Mutating an antibody Fv against Barrier-to-autointegration factor 1

The target is Barrier-to-autointegration factor 1: MSSTSKKHQSFCSEPMKGKPVTALPGIGPGCASQLQSQGYHKATDVFGHYLTVNENRNEFQDWLKDQSGANAKQQGDCYKAMRDWSDNNL

The starting antibody Fv is: VH: QVQLVQSGAEVKKPGSSVKVSCKASGYTSSLPAISWVRQAPGQGLEYLGIILEQVDITNYNEKFKGRVTITADKSTSTAYMELSSLRSEDTAVYYCARLPKYEPPPGDYPPVWGQGTMVTVSS VL: DVVMTQSPLSLPVTLGQPASISCRSSQSVPDIEGRVRLYWFQQRPGQSPRRLIYEASNLDSGVPDRFSGSGSGTDFTLKISRVEAEDVGVYYCMQYLILPTTFGQGTKLEIK

Predicted starting complex, target first:
């Protein structure tokens, strides 16, 4: 497991409610700051969009890029976190 | 053992409301996502909506928007479905269900349905 | 809303013979990363529904291997290779991707 895997495992095994966007796998301080400036403060705000796009990877990742400046790896890591959290908890 | 236990049968007049409870037991720390499904006598399954308490999201079948309210009380691990402006065609068995998207690992939240709550709407 | 259309709605089958149930969606239920949010449920007389198949083709734990699921996009199929008396009931497909979640009308399987 990579270091991203540790953050991913922790995120997906814990309640999401109350977590800041900085807790999202793939989201570092720069992307988090951009998300916050666009009104996305909590991890649940990002998860809400994942549901809005019907779990579509490309639509979610394009949105994340547009809102946070995330690169392709960060986009993928965050998408997988949304998917895996959903599978574990929903 | 994971269970969903629903409140008892109800007989209601047209135009009134009903609130069915669904207590989740055997879950350790958080209320799982709870779906609500009904089945009129001799009819198929009809989805009402879902509450995702852990993310503060509730979604409804558009057919019932404005009449259905789904809520949860985390402290008692109980979900509720309230249907207002009842009509005779709302006579049905109402189920709550935990419907995971994948086969969960051992000790997780398996697919489970409540026992059903018969709601009879008669004039 | 995504309309799920099952056929046939009534399926009398001779014991030991195969059965096949079709489910068609009004919109694509796409494969998302190898995951198709299409599910099959069995409801035996007088019981709550039971999940048989998750993600179009995977058998739930404890479901006999005579059941199988297949399909993608808009067309999905549940098959029973050899029908047994305990298979009597109503079978529902469900899509669980595009909100709101929707079921097919059900297919009543009976032994003739």
């Amino acid at each position: 497991m990579s270091s991203t895997s540790k953050k991913h495992q922790s995120f997906c095994s814990e309640p999401m409610k109350g977590k800041p966007v900085t807790a999202l796998p793939g989201i570092g301080p720069g992307c988090a700051s951009q998300l916050q400036s666009q009104g996305y403060h909590k991890a649940t705000d990002v998860f809400g969009h994942y549901l809005t796009v019907n779990e579509n990877r490309n639509e979610f990742q394009d949105w994340l890029k547009d809102q946070s400046g995330a690169n392709a790896k960060q986009q993928g890591d965050c998408y997988k976190a949304m998917r895996d959290w959903s599978d574990n908890n929903l | 053992q994971v269970q969903l236990v629903q409140s008892g049968a109800e007989v209601k007049k047209p135009g009134s409301s009903v609130k069915v409870s669904c207590k989740a037991s055997g879950y350790t720390s958080s209320l799982p996502a709870i779906s609500w499904v009904r089945q009129a006598p001799g009819q198929g399954l009809e989805y009402l909506g879902i509450i995702l308490e852990q993310v503060d999201i509730t979604n409804y079948n558009e057919k019932f928007k404005g009449r259905v309210t789904i809520t949860a009380d985390k402290s008692t691990s109980t979900a509720y479905m309230e249907l207002s402006s009842l009509r005779s065609e709302d006579t049905a068995v109402y189920y709550c269900a935990r419907l995971p998207k994948y086969e969960p690992p051992p000790g997780d939240y398996p697919p489970v349905w409540g026992q059903g709550t018969m709601v009879t709407v008669s004039s | 809303d995504v309309v799920m259309t099952q056929s046939p709605l009534s399926l009398p089958v001779t014991l030991g013979q195969p059965a096949s149930i079709s489910c068609r969606s009004s919109q694509s239920v796409p494969d998302i990363e190898g995951r198709v949010r299409l599910y099959w449920f069995q409801q035996r007389p007088g019981q709550s529904p039971r999940r048989l198949i998750y993600e179009a083709s995977n058998l739930d734990s404890g479901v006999p291997d005579r059941f199988s699921g297949s399909g993608s996009g808009t067309d999905f199929t549940l098959k029973i290779s050899r029908v047994e008396a305990e298979d009597v009931g109503v079978y529902y497909c469900m899509q669980y991707l595009i909100l709101p979640t929707t079921f097919g009308q059900g297919t009543k399987l009976e032994i003739k």

The structures and binding effects described here may be plausible, but all are predictions, not measurements.

The first variant changes L to I at position H:52 (H: and L: mark the binder's sequentially numbered heavy and light chains; target residues have no prefix). H:L52 rests against L90. Predicted affinity is essentially unchanged. Isoleucine also meets L90, suggesting that this hydrophobic contact accepts either shape.

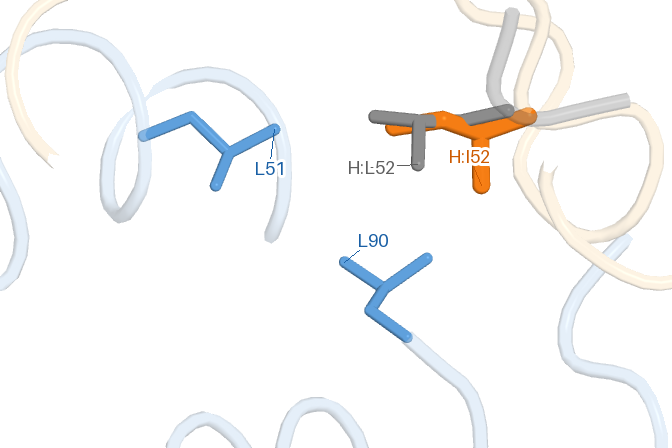
L to I at position H:52, with the old side chain gray, the new one orange and target residues L51 and L90 blue. These views use one predicted model apiece and draw its polar contacts as dashes; the description keeps to bonds found in a majority of the models.

Again from the starting design, the next mutation is R to S at position H:98, where arginine hydrogen-bonds to the backbone of L90. The predicted effect is neutral. Serine makes no lasting contact, while L:E33 gains one with Y79, so the hydrogen bond seems dispensable or compensated.

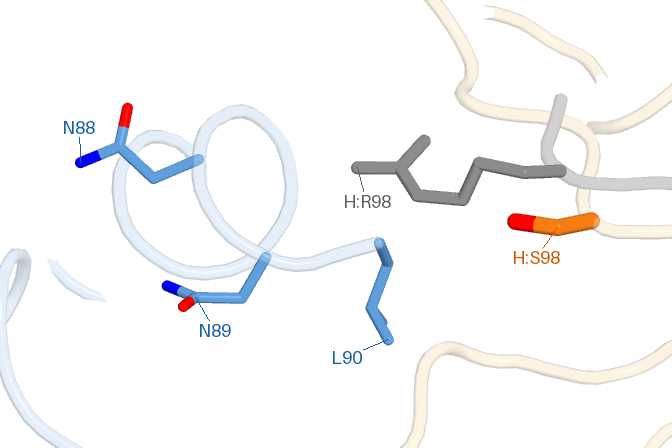
R to S at position H:98, with N88, N89 and L90.

Another variant pairs L to M at position H:52 with R to E at position L:35. H:L52 touches L90, while L:R35 forms a salt bridge with D87 and lies against the similarly charged R83. Predicted affinity holds steady. Methionine reaches both L51 and L90, and glutamate pairs with R83 but sits near D87. The charge reversal may simply trade one attraction and repulsion for another.

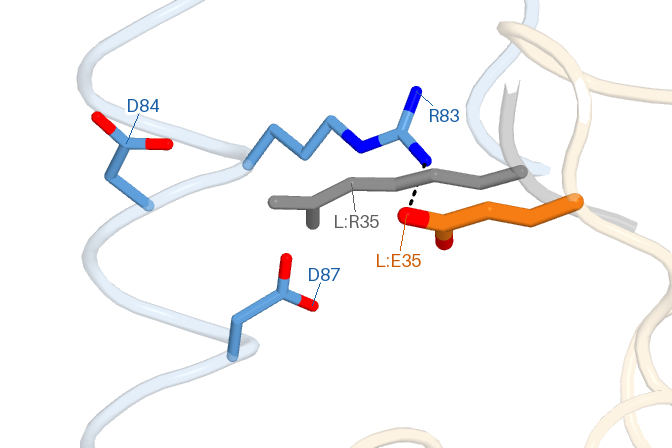
R to E at position L:35, with R83, D84 and D87.

Next come V to L at position H:55 and E to Q at position L:33. H:V55 nestles among M16, T44, F47 and W85, and L:E33 forms a salt bridge with R57. Together they are expected to hurt greatly, and the variant cannot be placed reliably on the target. Leucine may crowd the hydrophobic patch, or the lost charge may matter; the pair cannot distinguish these explanations.

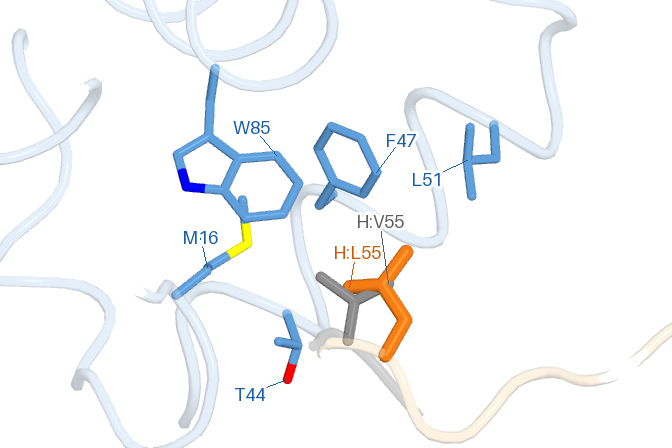
V to L at position H:55, with M16, T44, F47, L51 and W85.

Y to D at position H:102 replaces a tyrosine that leans on D87 and hydrogen-bonds to its backbone. Predicted affinity hardly moves. Aspartate gives up those interactions and puts a negative charge near D87, so the contacts do not explain why it is tolerated.

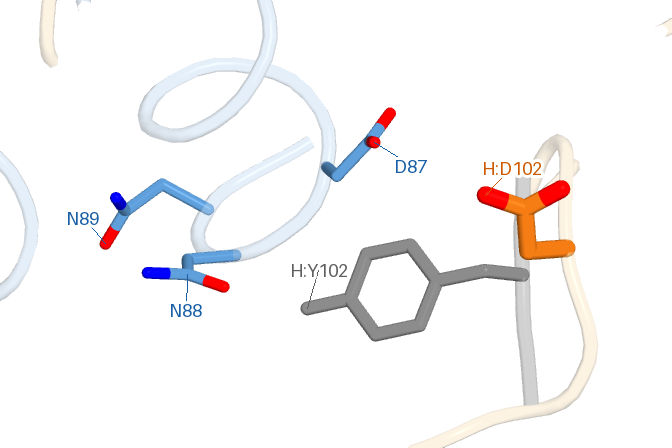
Y to D at position H:102, with D87, N88 and N89.

L to R at position L:97 alters a leucine lying against E55. The predicted effect is strongly negative, and no dependable binding arrangement emerges. Although arginine could in principle pair with E55, its long, charged side chain may not fit where leucine sits.

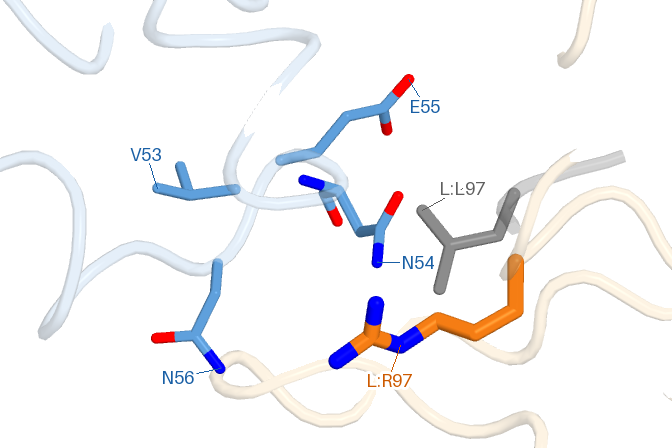
L to R at position L:97, overlaid on the earlier design's pose, with V53, N54, E55 and N56.

E to L at position L:33 changes the glutamate that touches R57 and forms a salt bridge with it. Predicted affinity decreases sharply, leaving the binder's placement uncertain. The earlier variant containing glutamine here also lacks the charge, which suggests that an acid matters beside this basic part of the target.

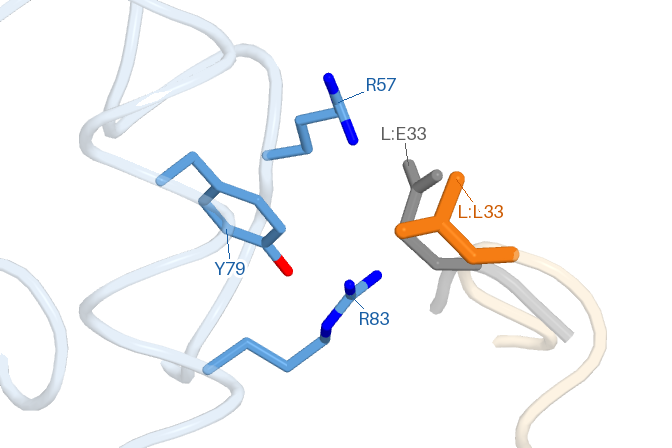
E to L at position L:33, overlaid on the earlier design's pose, with R57, Y79 and R83.

Still on the starting design, Y to R at position H:109 changes a residue in the third heavy-chain binding loop that has no persistent target contact. Predicted affinity increases greatly, making this the best design so far, and H:R109 is carried forward. Arginine has no persistent contact either, so direct interactions do not explain the gain. An influence on loop shape or overall charge is possible.

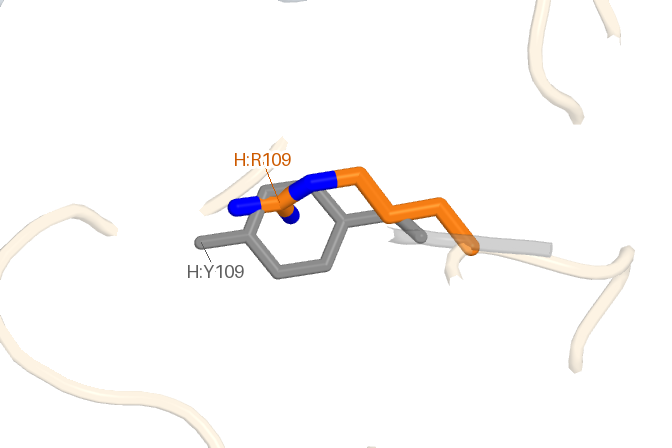
Y to R at position H:109, with no target residue close enough to draw.

On this new background, D to K at position H:56 replaces an aspartate resting against K17. The mutation is expected to hurt badly. Lysine brings a positive charge near K17, making repulsion the likely cause. Backbone hydrogen bonds from H:Q54 to K17 and from H:K101 to L90 also disappear, as does the contact between L:I32 and E55.

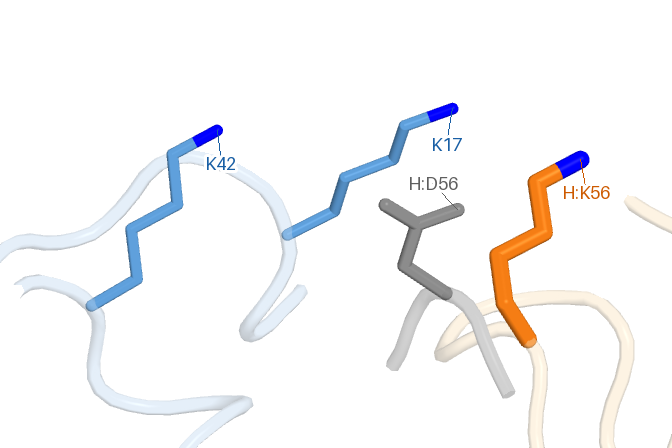
D to K at position H:56, with K17 and K42.

P to D at position L:100 replaces a proline with no regular target partner. The predicted effect is negligible, and the mutation is not kept. Aspartate only grazes N54. Elsewhere, gains such as a salt bridge from H:K101 to D87 may offset losses such as that lysine's backbone hydrogen bond with L90.

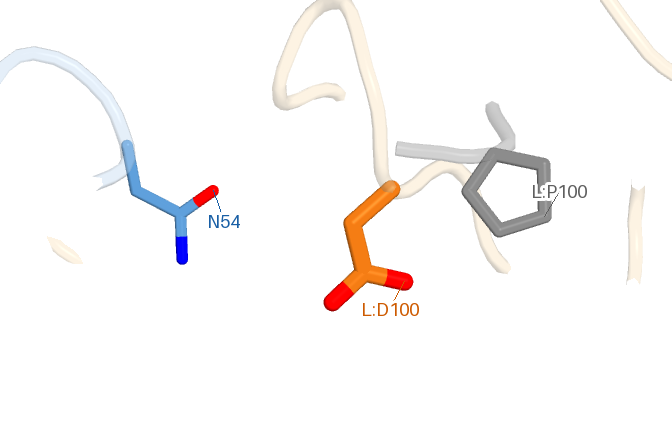
P to D at position L:100, with N54.

V to Y at position H:55 changes the valine seated against M16, F47 and W85. Predicted affinity decreases steeply, and the complex has no trustworthy arrangement. Together with the earlier leucine-containing variant, this suggests that the patch has little room for anything larger than valine.

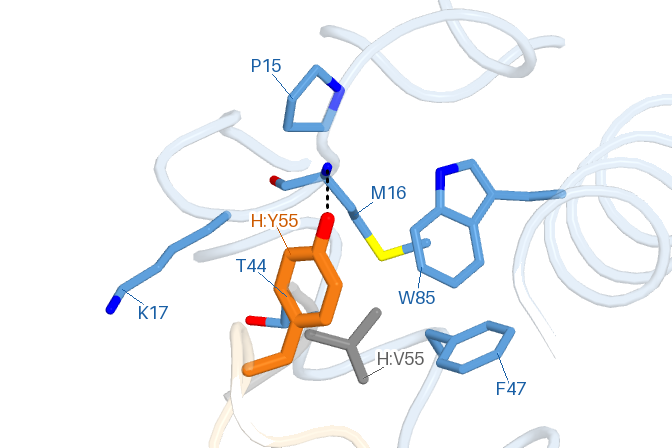
V to Y at position H:55, with M16, T44, F47 and W85 among the residues drawn.

Y to R at position H:102 revisits the tyrosine lying against D87. The predicted effect is negative. Arginine still touches D87, without forming a salt bridge, and H:K101 gains a contact with L90. These contacts do not account for the decline, but they show that neighboring opposite charges need not pair.

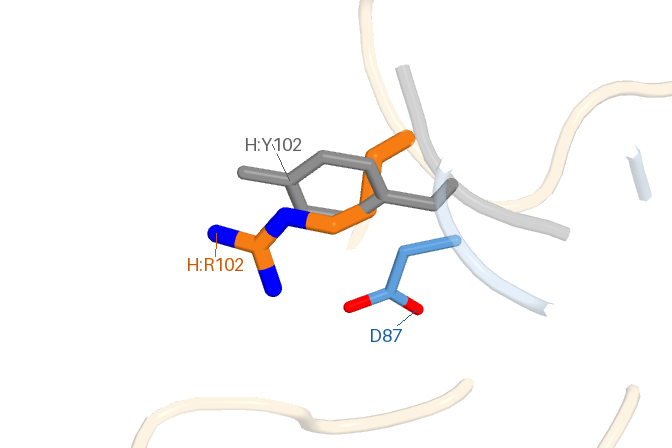
Y to R at position H:102, with D87.

The next variant makes R to Y mutations at positions L:35 and L:37. Both arginines form salt bridges with D87; L:R37 also pairs with E55, and L:R35 touches R83. The combination is expected to hurt severely, and no reliable complex is obtained. Losing both positive charges beside an acidic surface is a plausible cause. Since an earlier variant tolerates glutamate at L:35, L:R37 may matter more, though tyrosine's bulk could also be responsible.

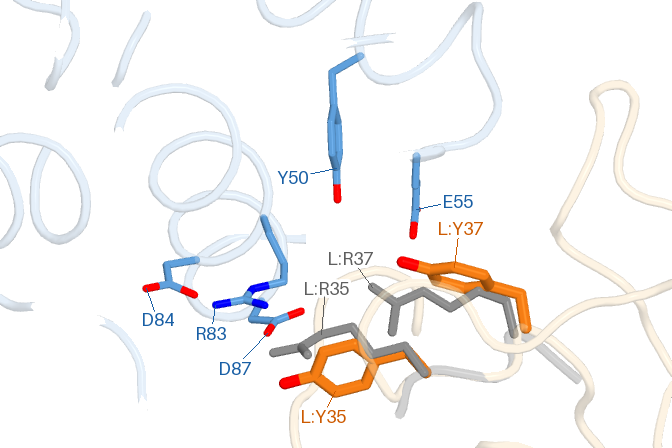
R to Y at positions L:35 and L:37, overlaid on the earlier design's pose, with Y50, E55, R83, D84 and D87.

E to Q at position H:53 arrives with Y to L at position H:102. The glutamate forms a salt bridge with K17, and the tyrosine contacts D87. Predicted affinity decreases by a wide margin. Glutamine scarcely reaches K17, leucine only brushes Y50 and E55, and the backbone hydrogen bonds from H:Q54 to K17 and H:K101 to L90 are lost. The missing salt bridge may contribute, but neither mutation is tested alone.

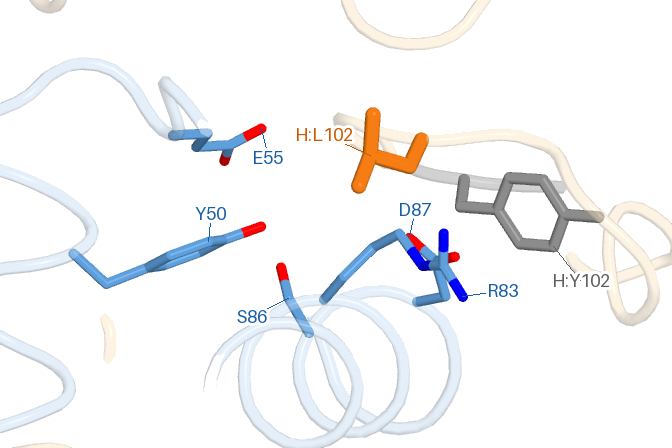
Y to L at position H:102, with Y50, E55, R83, S86 and D87.

Another variant combines L to I at position H:52 with P to D at position L:100. The leucine touches L90, while the proline has no lasting contact. The predicted effect is positive, and both mutations join H:R109 in the best design so far. Isoleucine stays against L90, and aspartate has no steady partner. H:K101 gains a hydrogen bond to S86 and a salt bridge with D87, and L:R35 no longer sits close to R83, although H:Q54 and L:E33 each lose a contact. The benefit may therefore be indirect. Each mutation is neutral in its earlier test, so neither earns the credit alone.

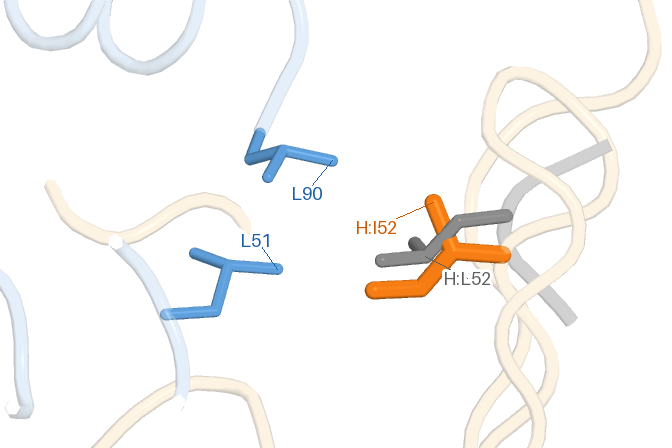
L to I at position H:52, with L51 and L90.

From this design, R to K at position L:35 shortens a side chain that forms a salt bridge with D87. Predicted affinity stays about level. Lysine makes only glancing contact with D87, again suggesting that this particular bridge is not essential.

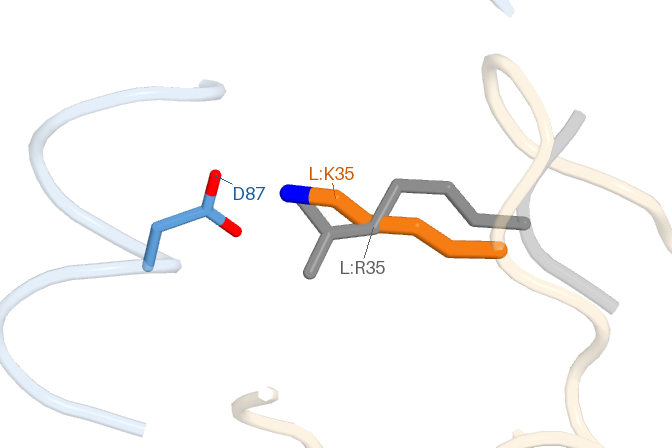
R to K at position L:35, with D87.

Y to G at position H:102 is paired with G to E at position H:107. The tyrosine rests on D87 and hydrogen-bonds to its backbone, while the glycine has no stable contact. The pair is expected neither to help nor to hurt. Neither new residue engages the target consistently, so the tyrosine ring appears dispensable in this setting.

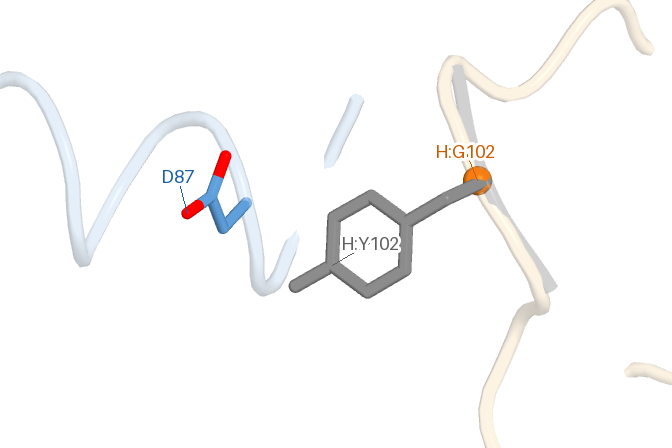
Y to G at position H:102, with D87.

The best design overall carries H:I52, H:R109 and L:D100, and its predicted affinity is far above that of the start: VH: QVQLVQSGAEVKKPGSSVKVSCKASGYTSSLPAISWVRQAPGQGLEYLGIIIEQVDITNYNEKFKGRVTITADKSTSTAYMELSSLRSEDTAVYYCARLPKYEPPPGDRPPVWGQGTMVTVSS VL: DVVMTQSPLSLPVTLGQPASISCRSSQSVPDIEGRVRLYWFQQRPGQSPRRLIYEASNLDSGVPDRFSGSGSGTDFTLKISRVEAEDVGVYYCMQYLILDTTFGQGTKLEIK

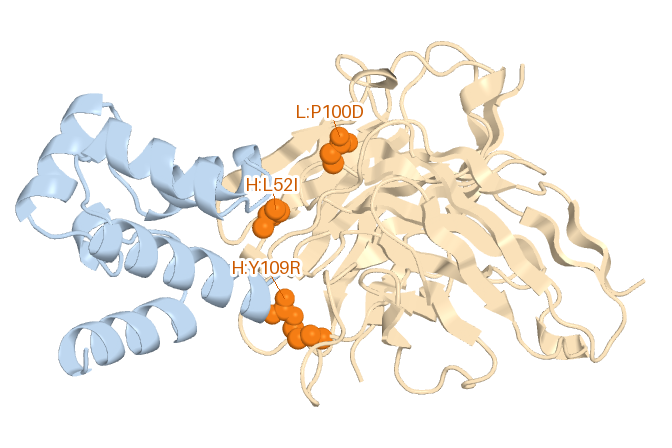
The whole final complex, with the target pale blue, the binder pale orange and side chains that differ from the start as orange spheres.

Against this target, the predictions favor a compact hydrophobic residue, valine, at H:55 against M16, T44, F47 and W85, and a hydrophobic residue of more flexible shape at H:52 against L90. They favor acids at H:53 and H:56 beside K17, and at L:33, which pairs with R57 at the start and R83 in the final model. Positive side chains at H:101 and L:37 face the acidic E55 and D87, though neither is tested alone. Arginine at H:109 and the pairing of H:I52 with L:D100 are also favored, apparently through indirect effects.

Positions L:35 and H:102 allow more variety. The predictions argue against extra bulk at H:55, lysine at H:56, an uncharged residue at L:33, arginine at L:97 or H:102, and tyrosines at both L:35 and L:37.